Scientist: How does an antibody grip a helical surface where greasy side chains lie among charged ones? The target is a type II toxin-antitoxin system RelE/ParE family toxin from Alphaproteobacteria.

Its sequence: MSYRLSDRAAIELLELLQESIGRFGVHQAARYRASMERAFVLLAENPRIARGRDELVSRARAYRHQAHMIVYREEGDGILIIRLPHARSDWLNDPD

The starting antibody Fv: VH: EVQLQQSGAELVKPGASVKLSCTASGFTFLYNITHWVKQRPEQGLEWIGRIISLLDVIKYDPKFQGKATITADTSSNSAYLQLSSLTSEDTAVYYCSRDASRRAMDYWGQGTLVTVSA VL: DIQMTQSPSSLSASLGGKVTITCKASQDITKELAWYQHKPGKGPRLLIHYKDKPAPGIPSRFSGSGSGRDYSFSISNLEPEDIATYYCLQYQNGSTFGGGTKLEIK

In silico complex, binder last:
């Protein structure tokens, strides 16, 4: 019932928070971070809430959280967060 | 203004350990990456590793595995480099630097000289 | 692990001239290649990131180019303050500096 982030997802989290600081300030960035972390917990507790996607590398799922997608897969009794792309980007064609 | 203030010079004996500090101001330390870099005059720059403070996630260059330990304390906006089992090969200037994740190391501390002498 | 082979290790050039430094990577790099200037007693200075993008405040006489495994960095209109050691850095997978190029002005 836990989550962890891949190296790429960890970097993408930092990028989206820096963008949020630049656009909306530190307080909005902190609120978005908190909501994103709550989504990670929800997915860790309910890994199958999003459908599996045949176009993703094995067992990956994608869940929309506001402006971003949380791309993840089951790992043990929790999840691995693989990617955090912008929801409107061409993230399906970006190599992991 | 962005600043990285490093701890003072160290004179240490072979076999000992040393812990260097790097304190950040003027940016959101928690949402940035801190890197450590070794500089020997005749050997150039060598990347030691980095820490993602938000997640406490650390990556090392393989040649520093077991030599270096990188940590951070977000309450003091500080990152640390510990060097163990010191030898003359560890005599160098050590830099910390900031990386805003989409840019290379763009801000650097002033460097800390470590001298390992019997 | 991506290794970076930088050449030449040293070079000498005249004021107002141009120099070119190269780095070869052991694996393809997409965009994460940077160039640094390092002077004694100071921390390194970022000149170019994303292979060809100048950092803020960097004069246009500093430039980068390349793709795949082969990258170049040039300084035109050499000035006395350009006396330094220059390094490439890949930051696609961890980070790796090239061996450095010591530039002298004759």

Colleague: It must cover the hydrocarbon while leaving the charges with partners or water. All structures and outcomes here are computed, not measured, and real binding may differ. HC and LC mark the antibody's heavy and light chains, each numbered sequentially; unprefixed residues belong to the target.

Initially, HC I33, HC I52, HC L54 and HC L55 together cover A10, L13 and L14, while HC Y31 lies against L17, I21 and R33. Salt bridges join HC K59 to D7 and HC R102 to E15.

Scientist: Does HC S101R+R102F retain, exceed or fall short of the starting design's binding?

Colleague: It is predicted to fall short. In CDR-H3, HC S101 originally grazes I11, L14 and E15, and HC R102 pairs with E15. Phenylalanine cannot replace that charge, but the variant has no reliable placement, and either mutation could be responsible.

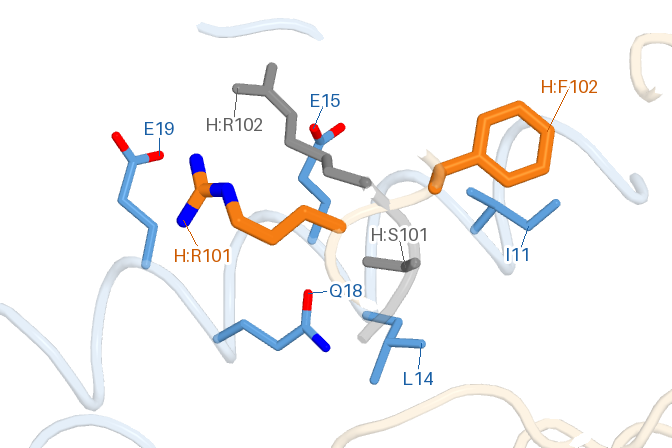
HC S101R+R102F near target I11, L14 and E15, with old side chains gray, new ones orange and target residues blue. In every panel, a dashed line is a polar contact in that particular model; the text counts only contacts that most of the models share.

Scientist: Which way does HC R50L+R102Y shift affinity?

Colleague: Sharply downward, in the prediction. HC R50 in CDR-H2 sits at the edge of D7, so both mutations remove positive charge near a target acid. That may explain the drop, though no dependable bound structure emerges.

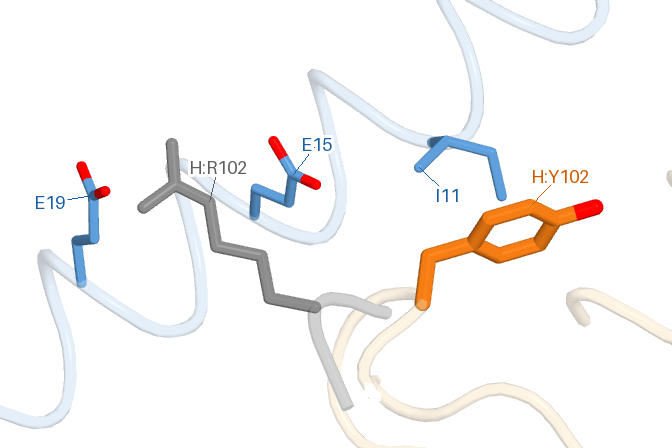
HC R102Y, overlaid on the earlier design's pose, near target I11, E15 and E19.

Scientist: Does HC N32H+S101M leave binding better or worse?

Colleague: Worse, as modelled. Histidine at HC 32 in CDR-H1 only brushes Q18, as asparagine does. Methionine settles against I11, L14 and E15, which serine hardly reaches, so the contacts don't explain the loss.

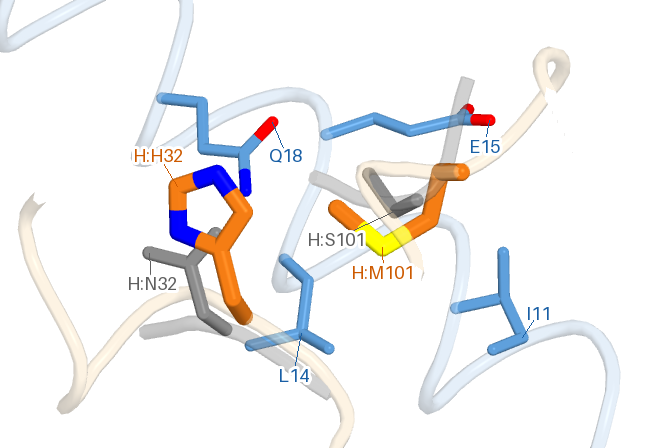
HC N32H+S101M with target I11, L14, E15 and Q18.

Scientist: How does HC L30P+I33F measure up to the current lead?

Colleague: Its computed binding falls short. In CDR-H1, proline gives up faint contact with L14 and R33, while phenylalanine keeps L14 and adds I11. Nearby, HC L54 leaves L13 and L14, and D7 switches from HC K59 to HC R50. Either mutation may be disturbing the neighbouring loop's fit.

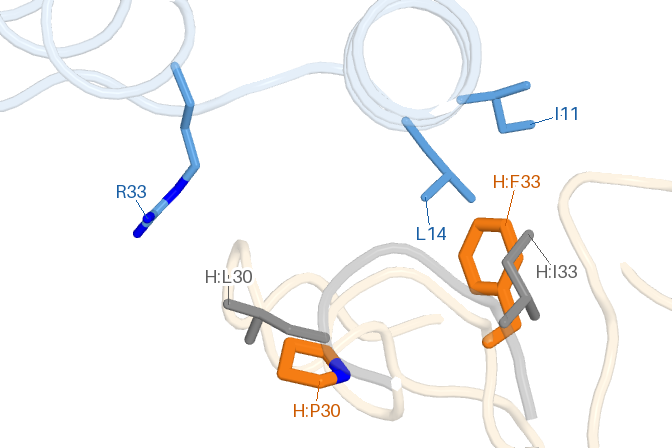
HC L30P+I33F with target I11, L14 and R33.

Scientist: Where does affinity go with HC I33R+R102K?

Colleague: It is expected to drop steeply, and the bound arrangement is uncertain. Arginine puts a charge where isoleucine covers the greasy L14, which is plausibly costly. Lysine keeps the charge facing E15 but changes its reach and geometry, so it may contribute too.

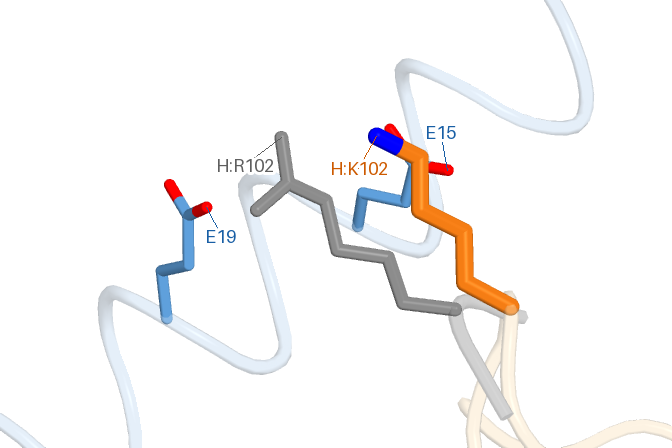
HC R102K with target E15 and E19.

Scientist: Is binding better or worse with HC Y31R+I33F?

Colleague: Far worse, by prediction. In the current lead, HC Y31 rests on L17, I21 and R33 and hydrogen-bonds to Q18 through backbone. Arginine would replace its ring with a positive charge near R33, while phenylalanine adds bulk over L14. Without a trustworthy pose, those remain possible causes.

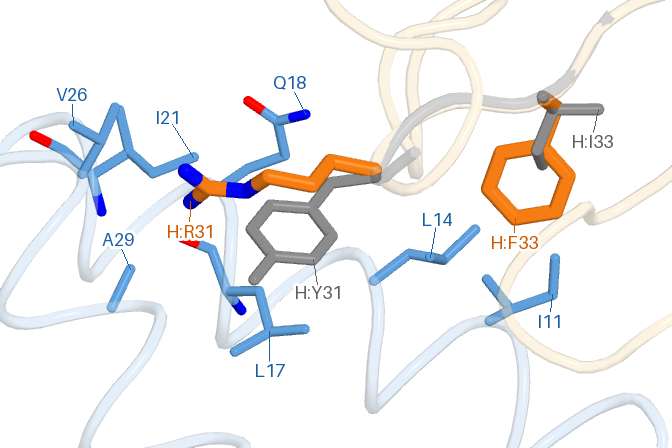
HC Y31R+I33F, overlaid on the earlier design's pose, near target L14, L17, Q18 and I21.

Scientist: Does HC L30Y+Y31W retain, exceed or fall short of the current lead's binding?

Colleague: It is predicted to retain it. Tyrosine at HC 30 turns a glancing contact with R33 into a hydrogen bond. Tryptophan keeps L17, I21 and the Q18 bond but loses R33. HC I52 gains A10 and I11 as HC L54 releases L13 and L14, so gains and losses may cancel.

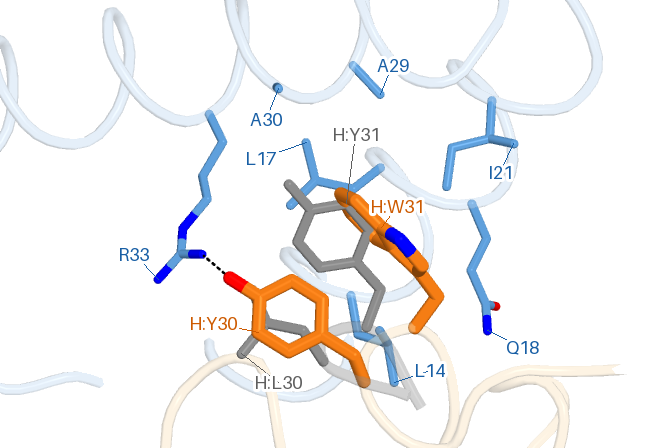
HC L30Y+Y31W with target L17, Q18, I21 and R33.

Scientist: In which direction does HC S101M alone move affinity?

Colleague: Downward, as computed. Methionine presses on E15, which serine only skims, and D7 again trades HC K59 for HC R50. Both designs carrying this methionine lose ground, suggesting that a long nonpolar side chain is poorly suited beside this acid.

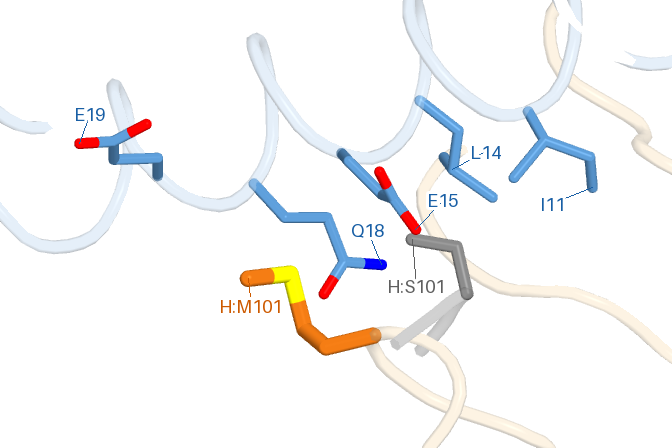
HC S101M with target I11, L14 and E15.

Scientist: Is HC L54I better or worse for binding?

Colleague: Better, the prediction says, and it becomes the current lead. This CDR-H2 leucine lies against L13, L14 and R33; isoleucine instead makes a backbone hydrogen bond with R33. HC I52 gains A10 and I11, and HC L55 gains L13, although HC Y31 loses L17. Branching closer to the backbone may help the whole loop settle on the helix.

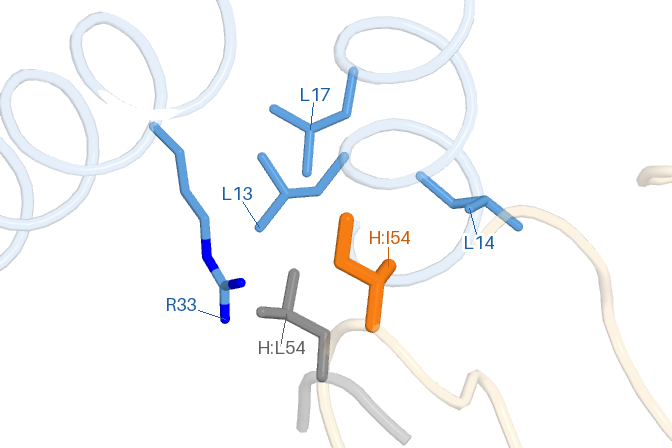
HC L54I with target L13, L14, L17 and R33.

Scientist: How does HC Y31F+R50K compare with that lead?

Colleague: It exceeds it in predicted binding, and both mutations carry forward. Phenylalanine preserves the contacts with I21 and Q18. Lysine forms a salt bridge with D7, which arginine scarcely reaches, replacing the bridge from HC K59. LC G94 also gains a backbone hydrogen bond to D7. The contacts point toward the lysine, but neither mutation is tested alone.

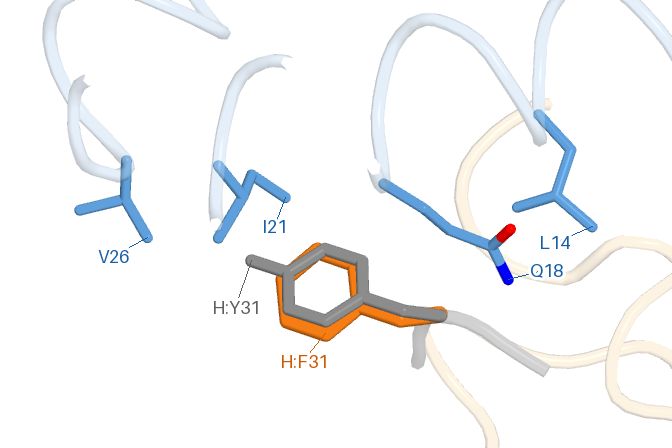
HC Y31F with target L14, Q18, I21 and V26.

Scientist: Which way does HC F31Y+V57Y shift affinity?

Colleague: Upward, as modelled, making this the current lead. Restoring tyrosine at HC 31 leaves the Q18 and I21 contacts intact. In CDR-H2, valine at HC 57 only grazes L5 and A10, whereas tyrosine lies against D7 and A10 and hydrogen-bonds to D7. Its longer reach plausibly helps, though the reversion may contribute.

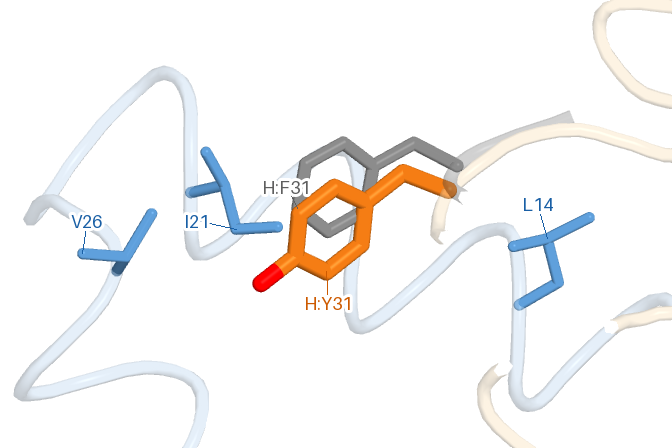
HC F31Y with target L14, I21 and V26.

Scientist: Does HC N32P+L55F bind better or worse?

Colleague: Worse, by prediction. Phenylalanine at HC 55 spreads over L13, L14, L17 and R33, where leucine covers A10 and L13. Proline loses a faint touch on L14, and the backbone hydrogen bonds linking Q18 to HC Y31 and HC A100 disappear. The extra greasy contact may not repay those bonds.

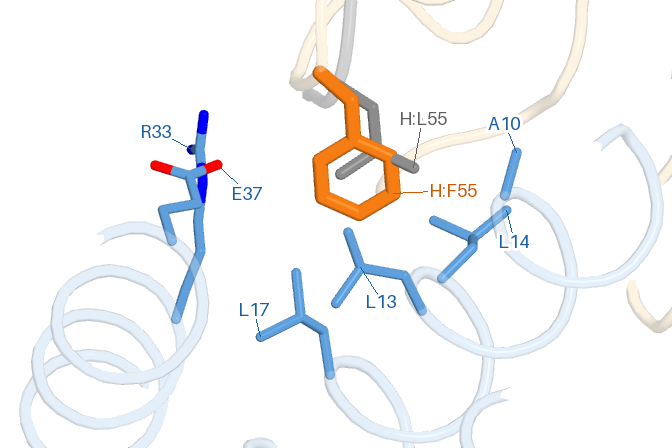
HC L55F with target A10, L13, L14, L17 and R33.

Scientist: Does HC K50L + LC G94D match, exceed or fall short of the current lead?

Colleague: Its expected binding falls short. D7 loses its salt bridge to HC K50 and its backbone bond with LC G94 in CDR-L3, and neither replacement holds on to the target. HC K59 resumes its bridge, apparently without compensating. An added acid near D7 may also be unwelcome.

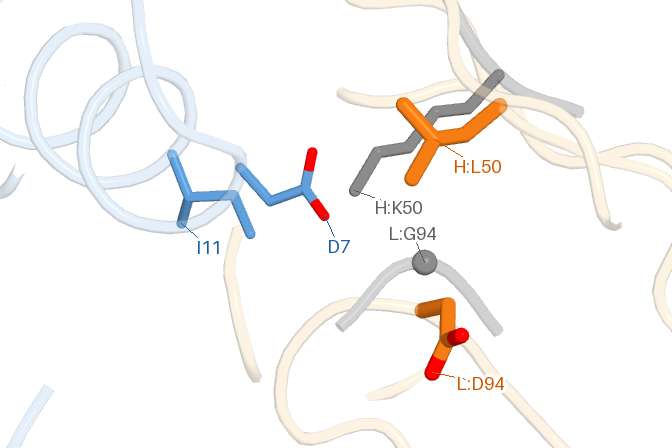
HC K50L + LC G94D with target D7 and I11.

Scientist: In which direction does LC K31N move affinity?

Colleague: Neither; predicted affinity is about unchanged, so the current lead stays. Neither lysine nor asparagine at this CDR-L1 position makes lasting contact with the target. HC Y57 picks up L5, without evident benefit.

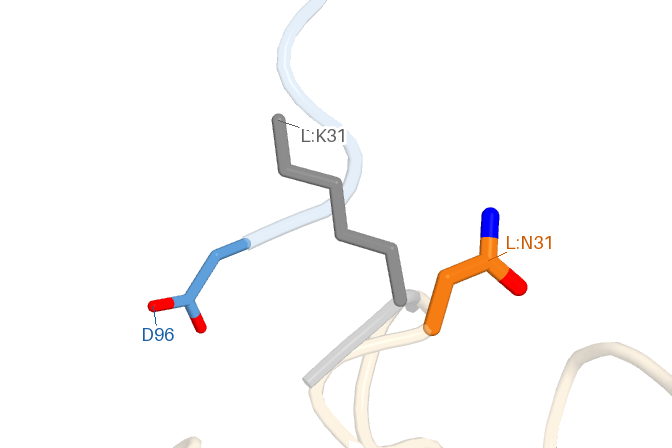
LC K31N with target D96.

Scientist: Is binding better or worse with HC N32K+I33V?

Colleague: Neither; computed binding looks about equal. Lysine brushes L14 much as asparagine does. Valine only skims I11 and L14, where isoleucine sits firmly on L14, so a smaller hydrophobic residue seems tolerable in this pairing. Neither mutation is kept.

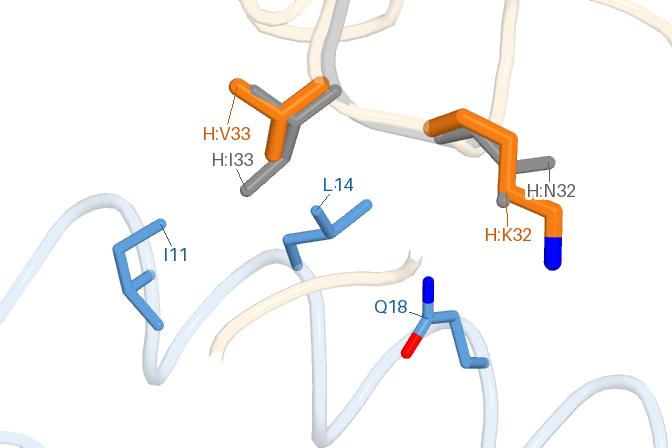
HC N32K+I33V with target I11, L14 and Q18.

Scientist: Does HC Y57H retain, exceed or fall short of the current lead's binding?

Colleague: It retains it in the prediction, and tyrosine stays. Histidine still hydrogen-bonds to D7 and rests on A10, which may be enough, even though HC I54 loses contact with L17 and LC G94 loses its bond to D7.

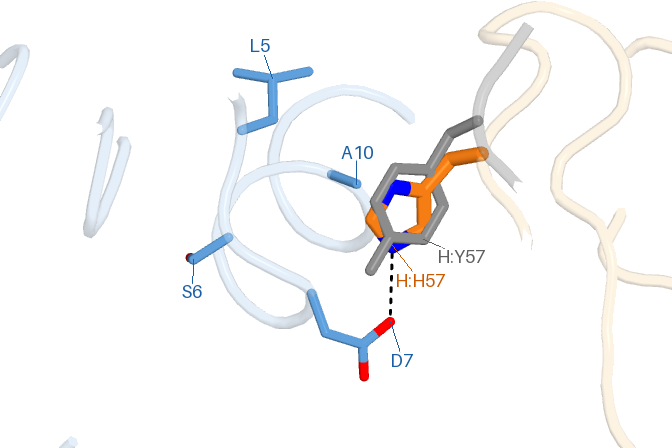
HC Y57H with target L5, S6, D7 and A10.

Scientist: Where does HC A100N take affinity?

Colleague: It is expected to stay about level, and alanine remains. The backbone hydrogen bond to Q18 fades to a light touch. HC R102 loses its E15 salt bridge but also escapes the nearby positive charge of R8, so reduced repulsion may offset lost attraction.

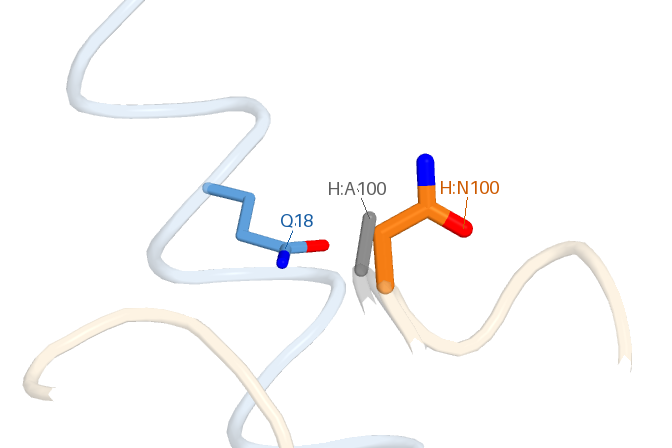
HC A100N with target Q18.

Scientist: Does HC I52L+Y57F leave binding better or worse?

Colleague: Neither, as modelled, so the current lead stands. Leucine covers A10, I11 and L14 just as isoleucine does. Phenylalanine cannot hydrogen-bond to D7 as tyrosine does, but still lies against D7 and A10 and adds L5. The hydroxyl appears dispensable in this combination.

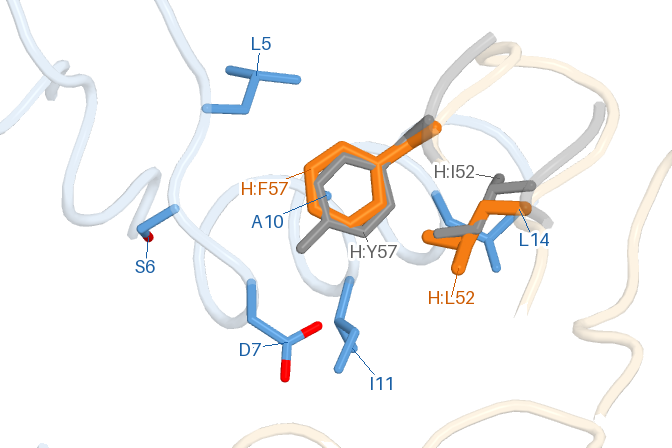
HC I52L+Y57F with target L5, D7, A10, I11 and L14.

Scientist: Which design is best overall?

Colleague: The one carrying HC R50K+L54I+V57Y, with a confidently modelled interface and far better predicted binding than the start.

Its sequence: VH: EVQLQQSGAELVKPGASVKLSCTASGFTFLYNITHWVKQRPEQGLEWIGKIISILDYIKYDPKFQGKATITADTSSNSAYLQLSSLTSEDTAVYYCSRDASRRAMDYWGQGTLVTVSA VL: DIQMTQSPSSLSASLGGKVTITCKASQDITKELAWYQHKPGKGPRLLIHYKDKPAPGIPSRFSGSGSGRDYSFSISNLEPEDIATYYCLQYQNGSTFGGGTKLEIK

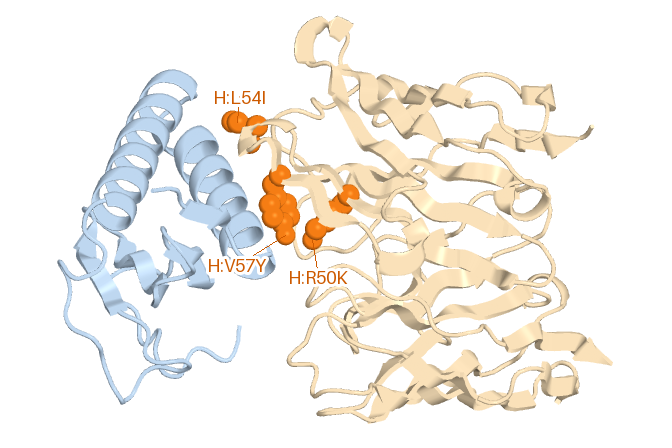
The whole final complex, with the target pale blue, the binder pale orange and the side chains of HC R50K+L54I+V57Y as orange spheres.

Scientist: What does this target want from a binder?

Colleague: The predictions favor aliphatic side chains over A10, I11, L13, L14 and L17, supplied by HC 33, 52, 54 and 55. Shape matters: isoleucine over leucine at HC 54 is the one improvement traced to a single mutation.

Around D7, they favor lysine at HC 50, glycine at LC 94 and a ring at HC 57, where tyrosine, histidine and phenylalanine appear in comparable designs. Farther along the helix, they favor an aromatic residue at HC 31 against I21, with its backbone bond to Q18. Serine at HC 101 and arginine at HC 102 suit the area around E15, although that salt bridge can be lost without a clear penalty.

They argue against methionine at HC 101 and, less certainly because the mutations come in pairs, against large residues at HC 33, prolines in CDR-H1 and removing the positive charges facing D7 and E15. Added contact alone is a poor guide, so check what each mutation does to its neighbours' hold on the target.